The target was an HK97 gp10 family phage protein from Pseudomonadota, or possibly one domain of it.

Target sequence: MTNAIEQAVEAKRAFGKTVCQRISENIAKLGFSVQTGITLPDFEAAEFSLVTDPYSQSQDLVGYWYNTGKQRIGQIKFHGDGSFYAEYDVVQPHPSKKQFFVEAINAWGQQDNIKTEAKLLDIPQ

The starting design, a 74-residue minibinder: NHVEIDERVVRAMNMAELIEFYMLVDKIERFRRYVREADEAGSPEGLRRPFKFQLRLANFLLRELMERVARRMQ

The predicted pose of the binder on its target:
Amino acid sequence: MTNAIEQAVEAKRAFGKTVCQRISENIAKLGFSVQTGITLPDFEAAEFSLVTDPYSQSQDLVGYWYNTGKQRIGQIKFHGDGSFYAEYDVVQPHPSKKQFFVEAINAWGQQDNIKTEAKLLDIPQ
Amino acid sequence: NHVEIDERVVRAMNMAELIEFYMLVDKIERFRRYVREADEAGSPEGLRRPFKFQLRLANFLLRELMERVARRMQ
């Protein structure tokens, strides 16, 4: 049973690390660096499980990232049809702006077709 | 059902609530676009269904937030 999760994770490790790198690059483009104390997505730190999709009956590999307060800060999901979805939130003050958040969403396809979007949200007072 | 945005409720939000509010509004806007684009492109159901679910969830969470703040204002 646990071996099945480990096998699924191994099958997705290289691609999953590429996705995490793309998210990290988007975070950096918004003006953050590791020196500002942000936690970047680490594929190996995700808590993985296998979930049966009720429509296709395929096994999806789902990983979640948590902060130290056990709050979910991101997820990555690989579907049996070869598509994927990921999101990751950065919630901290921007080094040069008043307030910010970053979320990256990656999609999809049968191959390494990674689309990303990152936004810096400016929270008015 | 959609969530009505009452500016008086938004102005009553603390910083944590404002962060949640703006993240949810942004998520709704982005997922509406992702759903439309995925449908137009004929994307796999393994992607389209989660996008639609995330959109519904974000709308639900925004309604919950607005109601929670409104109750505090009474």

The site lay mostly on target strands, where aromatic residues (Y85, F100, W108) sat among acidic (D53, E87, D89, E117) and basic ones (K77, K119). The binder faced it with helices 2 and 3. All structures and binding outcomes were computed predictions, untested by experiment.

## Trial 1: P44S, E45T, Q54E

The substitutions were P to S at loop position 44 and, in helix 3, E to T at 45 and Q to E at 54. P44 had rested on target S83, while E45 grazed D81 and Q54 grazed Q75 and E87. The resulting interface was predicted to be more stable, and the variant became the parent, the basis for subsequent trials. S44 and T45 formed backbone hydrogen bonds with target Q110. E54 paired with target K77 and touched Y85, although near the like-charged E87. No single substitution could be credited.

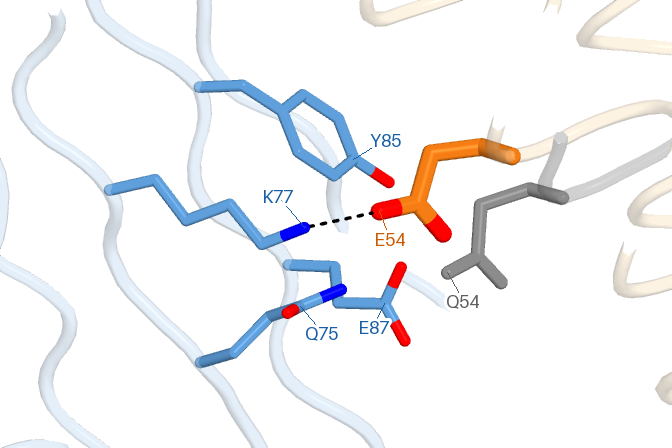
Q54E is shown with the old side chain gray, the new one orange, and target Q75, K77, Y85 and E87 blue. Only one of the repeated predictions is pictured each time, with dashes for its possible hydrogen bonds; some don't hold up in repeat predictions, and the text doesn't count them.

## Trial 2: D26F, R33Y, F51Y

This trial combined D to F at position 26, R to Y at 33 and F to Y at 51. In helix 2, D26 and R33 had formed salt bridges with target K119 and E117; in helix 3, F51 had lain against target Y85 and W108. The computed verdict was strongly destabilizing for binding. No reliable pose emerged, possibly because both charge pairs were removed.

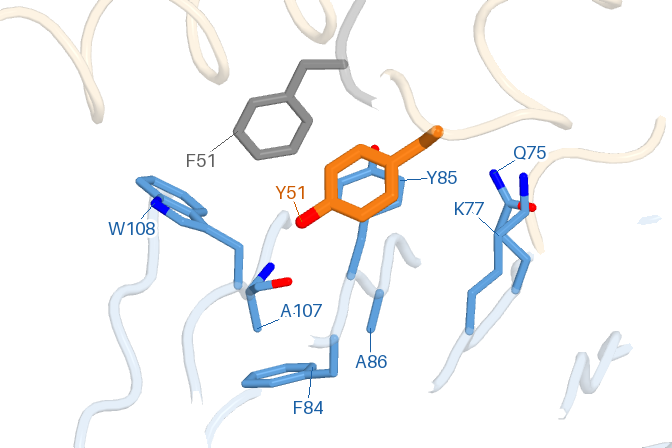
F51Y is overlaid on the parent's pose near target Y85 and W108.

## Trial 3: L47K

L to K at position 47 replaced a helix 3 leucine seated on target S83 and W108. The variant was modelled as a weaker binder than its parent. The lysine found no lasting partner, and binder R49 lost its salt bridge to target D53. A charged side chain probably suited the tryptophan surface poorly.

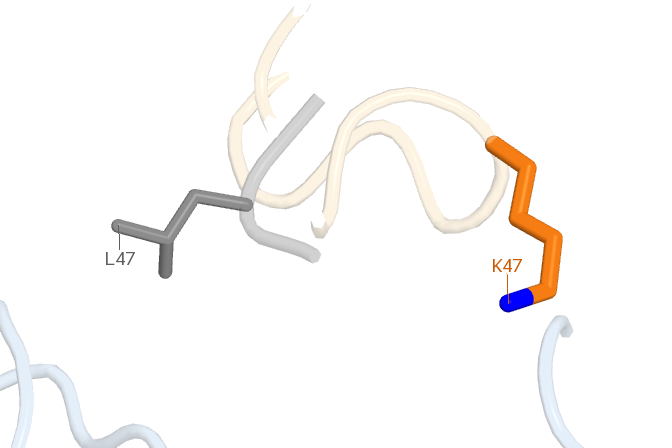
L47K is shown with the parent overlaid on the new pose and no target residue close enough to draw.

## Trial 4: E7M

E to M at position 7 altered a helix 1 residue with no persistent target contact. The substitution was predicted to be about neutral for binding and was not kept. Methionine made no lasting contact either, consistent with a position outside the interface.

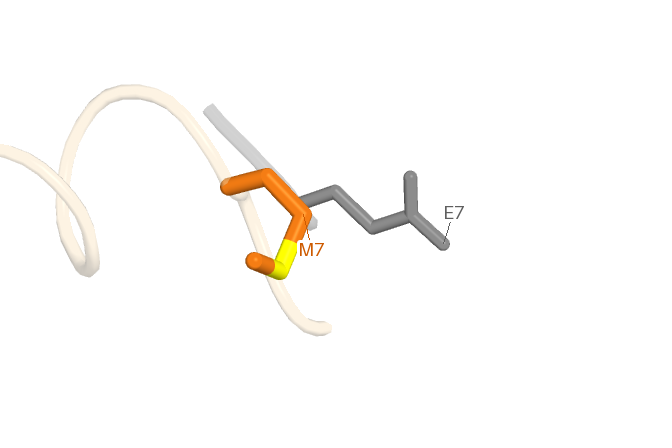
E7M is shown with no target residue in range.

## Trial 5: E29W, L47V, R49W

The substitutions were E to W at position 29, L to V at 47 and R to W at 49. E29 had brushed target K119, L47 had covered S83 and W108, and R49 had engaged D53 and Y55. On this prediction, binding would be much weaker. W29 found no stable partner and V47 lost target W108, while W49 kept Y55 but held D53 by a hydrogen bond. Poorer packing and the missing salt bridge may both have contributed.

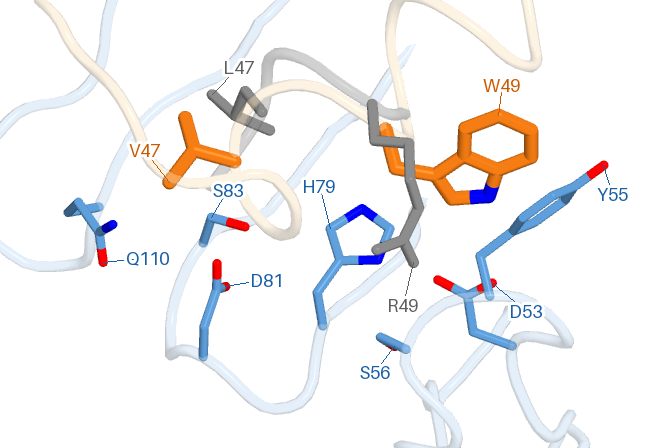
L47V and R49W are shown with target D53, Y55, D81 and S83.

## Trial 6: D26I, K27H, R49M

D to I at position 26, K to H at 27 and R to M at 49 replaced the salt-bridge partners of target K119, E87 and D53, respectively. The modelled interface was less stable. I26 still touched target K119, H27 touched E87 and M49 touched Y55, but packing apparently did not make up for the charge pairs.

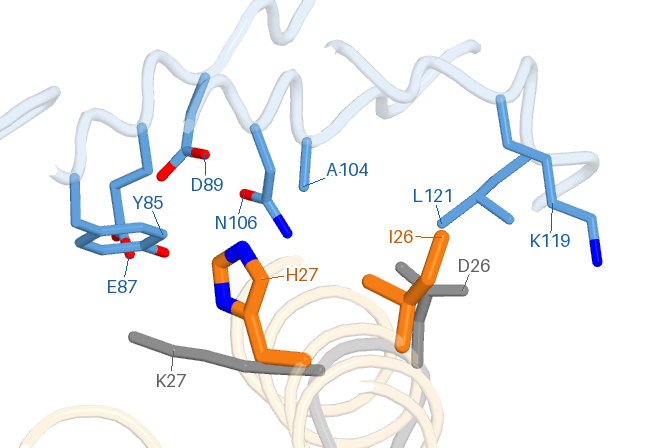
K27H and D26I are shown with target E87, A104, K119 and L121.

## Trial 7: D26Y, L47N, R49I

This variant carried D to Y at position 26, L to N at 47 and R to I at 49, where the old partners had included target K119, W108 and D53, respectively. The predicted effect on binding was destabilizing. The binder shifted: Y26 hydrogen-bonded to target N106, N47 only skimmed Y55 and S56, and I49 disengaged. Helix 3 may have lost its anchors.

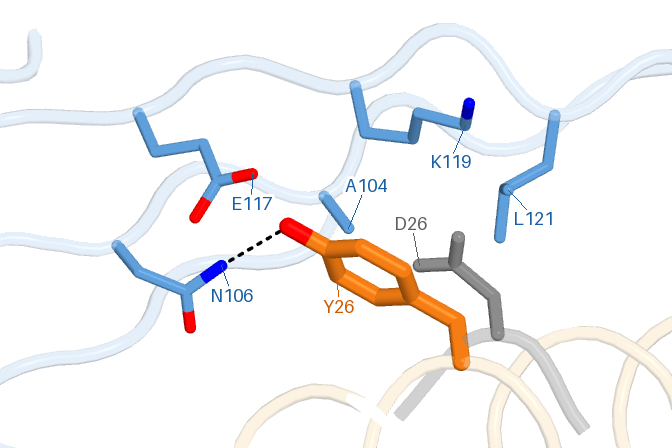
D26Y is shown with target A104, N106, K119 and L121.

## Trial 8: R30A

R to A at position 30 shortened a helix 2 residue that had hydrogen-bonded to target N106. The variant was predicted to be a far weaker binder and could not be placed with confidence. A long polar side chain seemed important here, although one hydrogen bond hardly explained so large an effect.

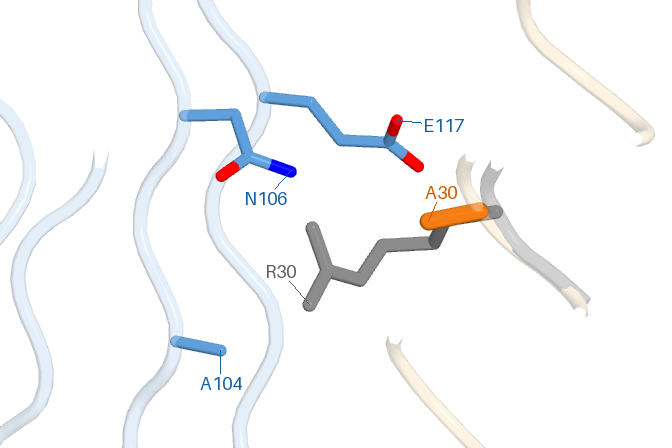
R30A is overlaid on the parent's pose beside target A104, N106 and E117.

## Trial 9: Y34V

Y to V at position 34 replaced a helix 2 tyrosine that had hydrogen-bonded to target N106 and E117 and leaned on W108. The substitution was expected to be highly detrimental to binding. Valine retained only W108, and binder L47 and R49 also lost contacts. The ring and hydroxyl probably helped seat both helices.

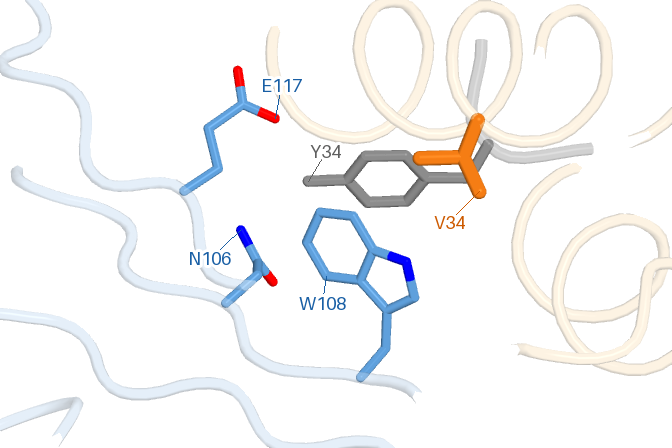
Y34V is shown with target N106, W108 and E117.

## Trial 10: M15N, Y22L, M23N

Helix 2 received M to N at position 15, Y to L at 22 and M to N at 23. M15 had touched target F100 and Q125, Y22 had touched I123 and P124, and M23 had touched D89 and V102. By this calculation, binding would be far weaker. No dependable pose was found, perhaps because smaller or more polar residues covered this largely nonpolar patch poorly.

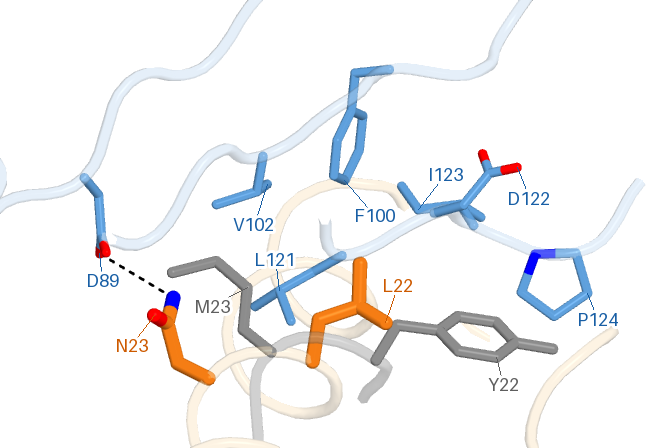
Y22L and M23N are shown with target D89, V102, I123 and P124.

## Trial 11: P50T

P to T at position 50 replaced a helix 3 proline lying against target H79. The predicted interface was far more stable, and the variant became the parent. T50 hydrogen-bonded to target H79 and packed against Y85, while binder S44 and T45 gained hydrogen bonds to target D81. Threonine probably suited both the polar and the aromatic neighbour, and removing proline may have relaxed the helix.

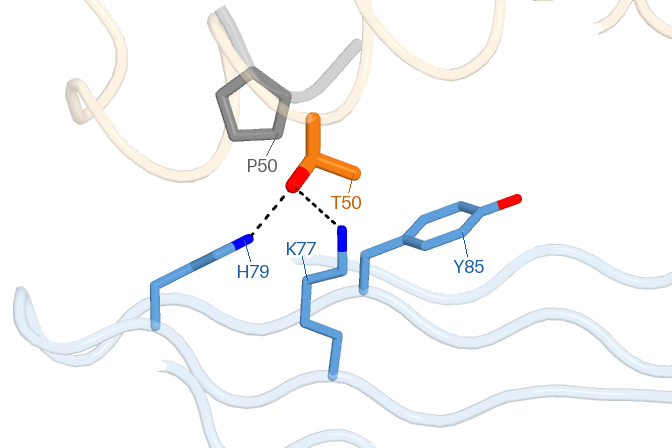
P50T is shown with target K77, H79 and Y85.

## Trial 12: S44P

S to P at position 44 replaced the loop serine that had hydrogen-bonded to target D81 and S83. The computed verdict was roughly neutral for binding, and the parent was retained. Proline rested on target S83 and Q110, apparently an even exchange for the hydrogen bonds.

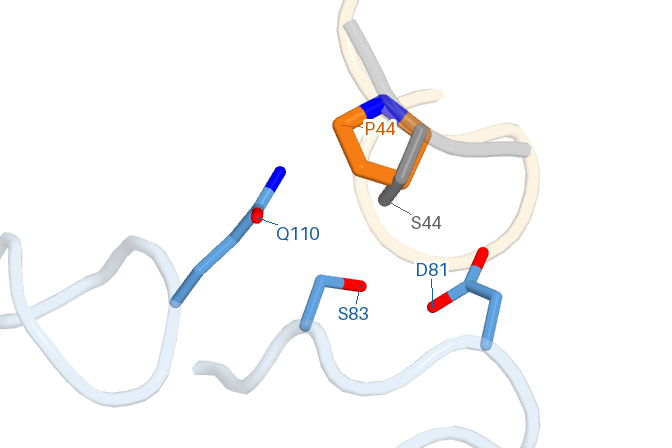
S44P is shown with target D81, S83 and Q110.

## Trial 13: M15Q, D26L, K27P

The substitutions were M to Q at position 15, D to L at 26 and K to P at 27. M15 had touched target Q125, and D26 and K27 had paired with target K119 and E87. The variant was modelled as a much weaker binder. Both salt bridges vanished, L26 kept only target L121, and Q15 made marginal contact. Proline may also have distorted helix 2.

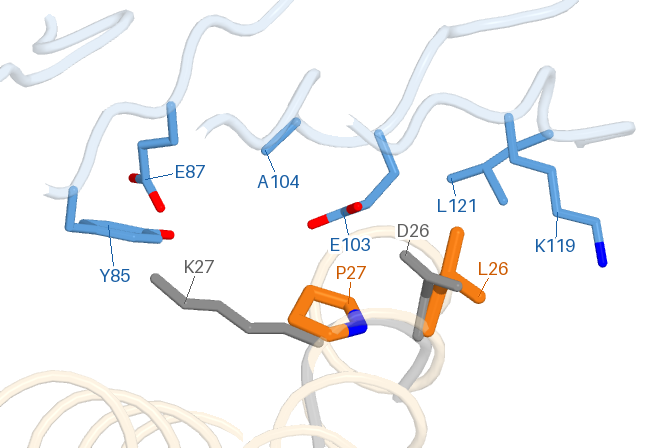
D26L and K27P are shown with target E87, K119 and L121.

## Trial 14: T50M

T to M at position 50 replaced the threonine contacting target H79 and Y85. Relative to the parent, this was predicted to be detrimental to binding. Methionine touched both residues, but neither it nor the binder's G46 backbone hydrogen-bonded to H79, suggesting that a small polar residue fitted better.

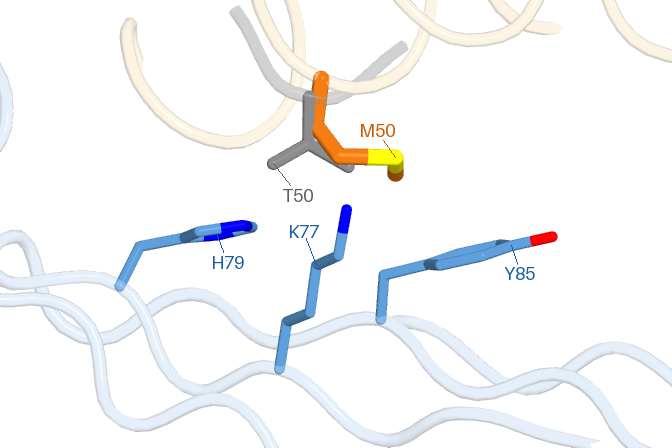
T50M is shown with target K77, H79 and Y85.

## Trial 15: Y22W, S44H, T45Y

This trial combined Y to W at position 22, S to H at 44 and T to Y at 45. Y22 had covered target I123 and P124, S44 had hydrogen-bonded to D81 and S83, and T45 had made a backbone hydrogen bond with D81. On this prediction, binding would be little different, and the parent stayed. W22 and Y45 preserved those contacts, and H44 packed against the serine's former partners, so these positions appeared to tolerate bulk.

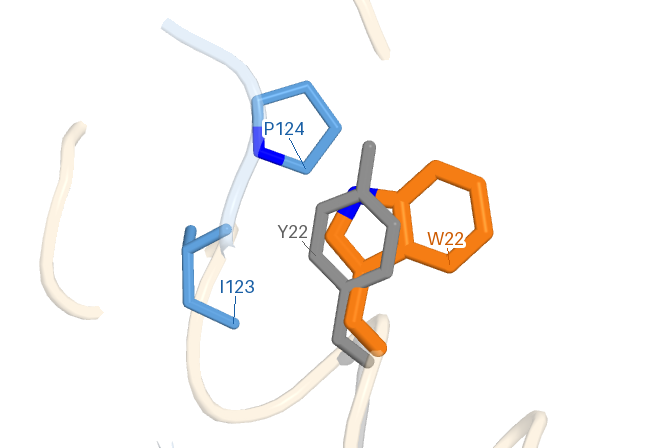
Y22W is shown with target I123 and P124.

## Trial 16: Y22F, G46A, T50E

The substitutions were Y to F at position 22, G to A at 46 and T to E at 50. Y22 had touched target I123 and P124, G46 had formed backbone hydrogen bonds with H79 and D81, and T50 had engaged H79 and Y85. The computed interface was less stable. F22 kept its packing, and E50 added a salt bridge to target K77 while still bonding to H79, but A46 lost the backbone bonds. Larger residues at 46 and 50 may have crowded this close approach.

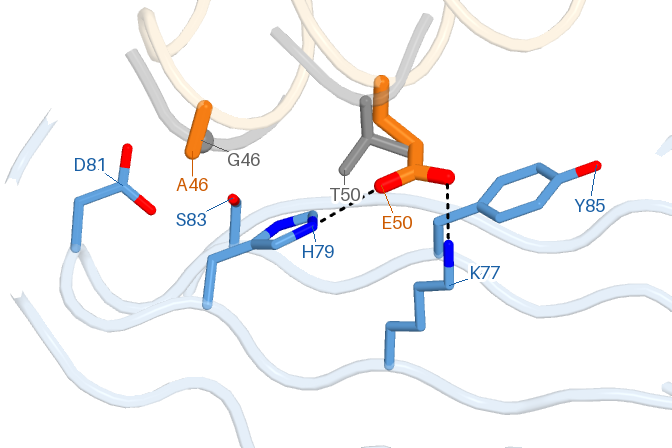
T50E and G46A are shown with target K77, H79, D81 and Y85.

## Trial 17: F31N, S44P, E54Q

This variant carried F to N at position 31, S to P at 44 and E to Q at 54. F31 and E54 had touched target Y85, with E54 also bonding to Q75 near the acidic E87; S44 had bonded to target D81 and S83. The predicted verdict was stabilizing for binding, and the variant became the parent. N31 only grazed target Y85, Q54 still packed against it, and P44 met S83 and Q110. Binder K27 gained a salt bridge to target D89. Relief of repulsion from E87 may have helped, but only S44P had been tried alone, with a neutral result.

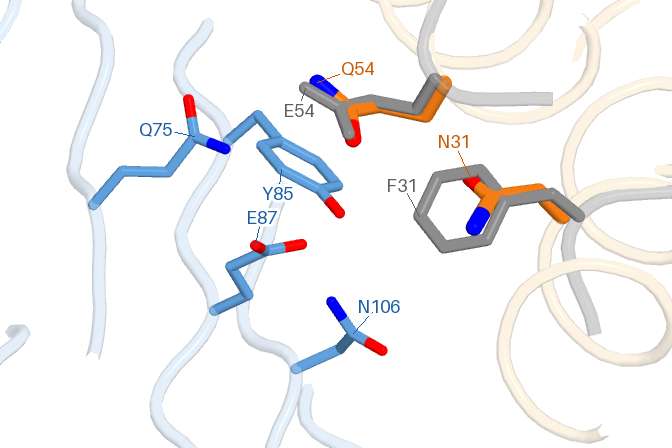
E54Q and F31N are shown with target Q75, Y85, E87 and N106.

## Trial 18: F51R

F to R at position 51 replaced the helix 3 ring lying against target Y85 and W108. The variant was predicted to be the weaker binder and was not kept. Arginine touched both residues and hydrogen-bonded to target N106, but binder R30 and Y34 lost their own bonds to N106, suggesting competition for that partner.

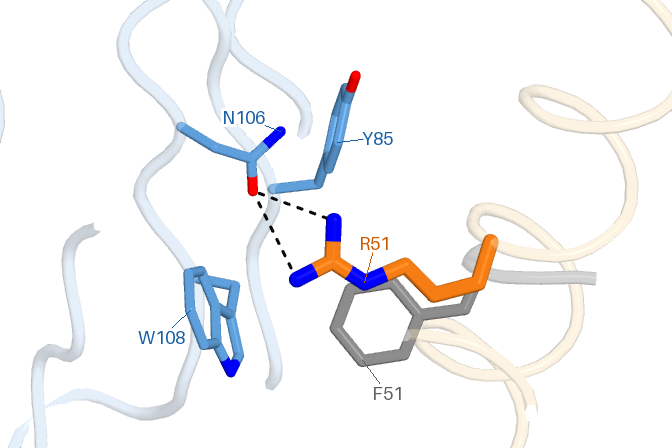
F51R is shown with target Y85, N106 and W108.

## The resulting design and the target's preferences

The best design came from trial 17 and was predicted to bind far better than the start. With positions 44 and 54 restored, its net substitutions were F31N, E45T and P50T.

Final sequence: NHVEIDERVVRAMNMAELIEFYMLVDKIERNRRYVREADEAGSPTGLRRTFKFQLRLANFLLRELMERVARRMQ

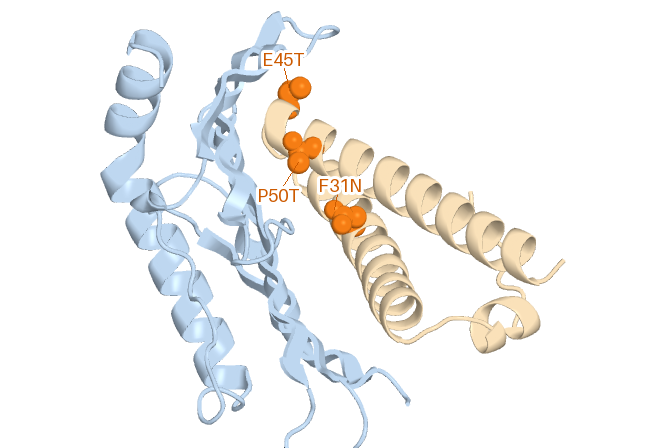
The final complex is shown with the target pale blue, the binder pale orange, and side chains that differ from the start as orange spheres.

On binder helix 2, the predictions favored a long polar arginine at 30 and a hydrogen-bonding tyrosine at 34, facing target N106 and E117. They also favored complementary charges, with D26 at target K119, K27 at target E87 and D89, and R33 at target E117. Hydrophobic M15, I19, Y22 and M23 covered the patch around target F100, V102 and I123. Support for these charges and this patch came only from contacts and combined substitutions.

On helix 3, the predictions favored nonpolar L47 and aromatic F51 against target W108, and small, polar T50 against target H79 and Y85. Less directly, they supported glycine at 46 and a positive residue at 49 for target D53. Binder positions 7, 44 and 45 appeared tolerant, as did 22 when it stayed aromatic. The predictions disfavored shortening R30 or Y34, placing positive charge at 47 or 51, lengthening the side chain at 50, and trading several salt bridges for hydrophobic contact.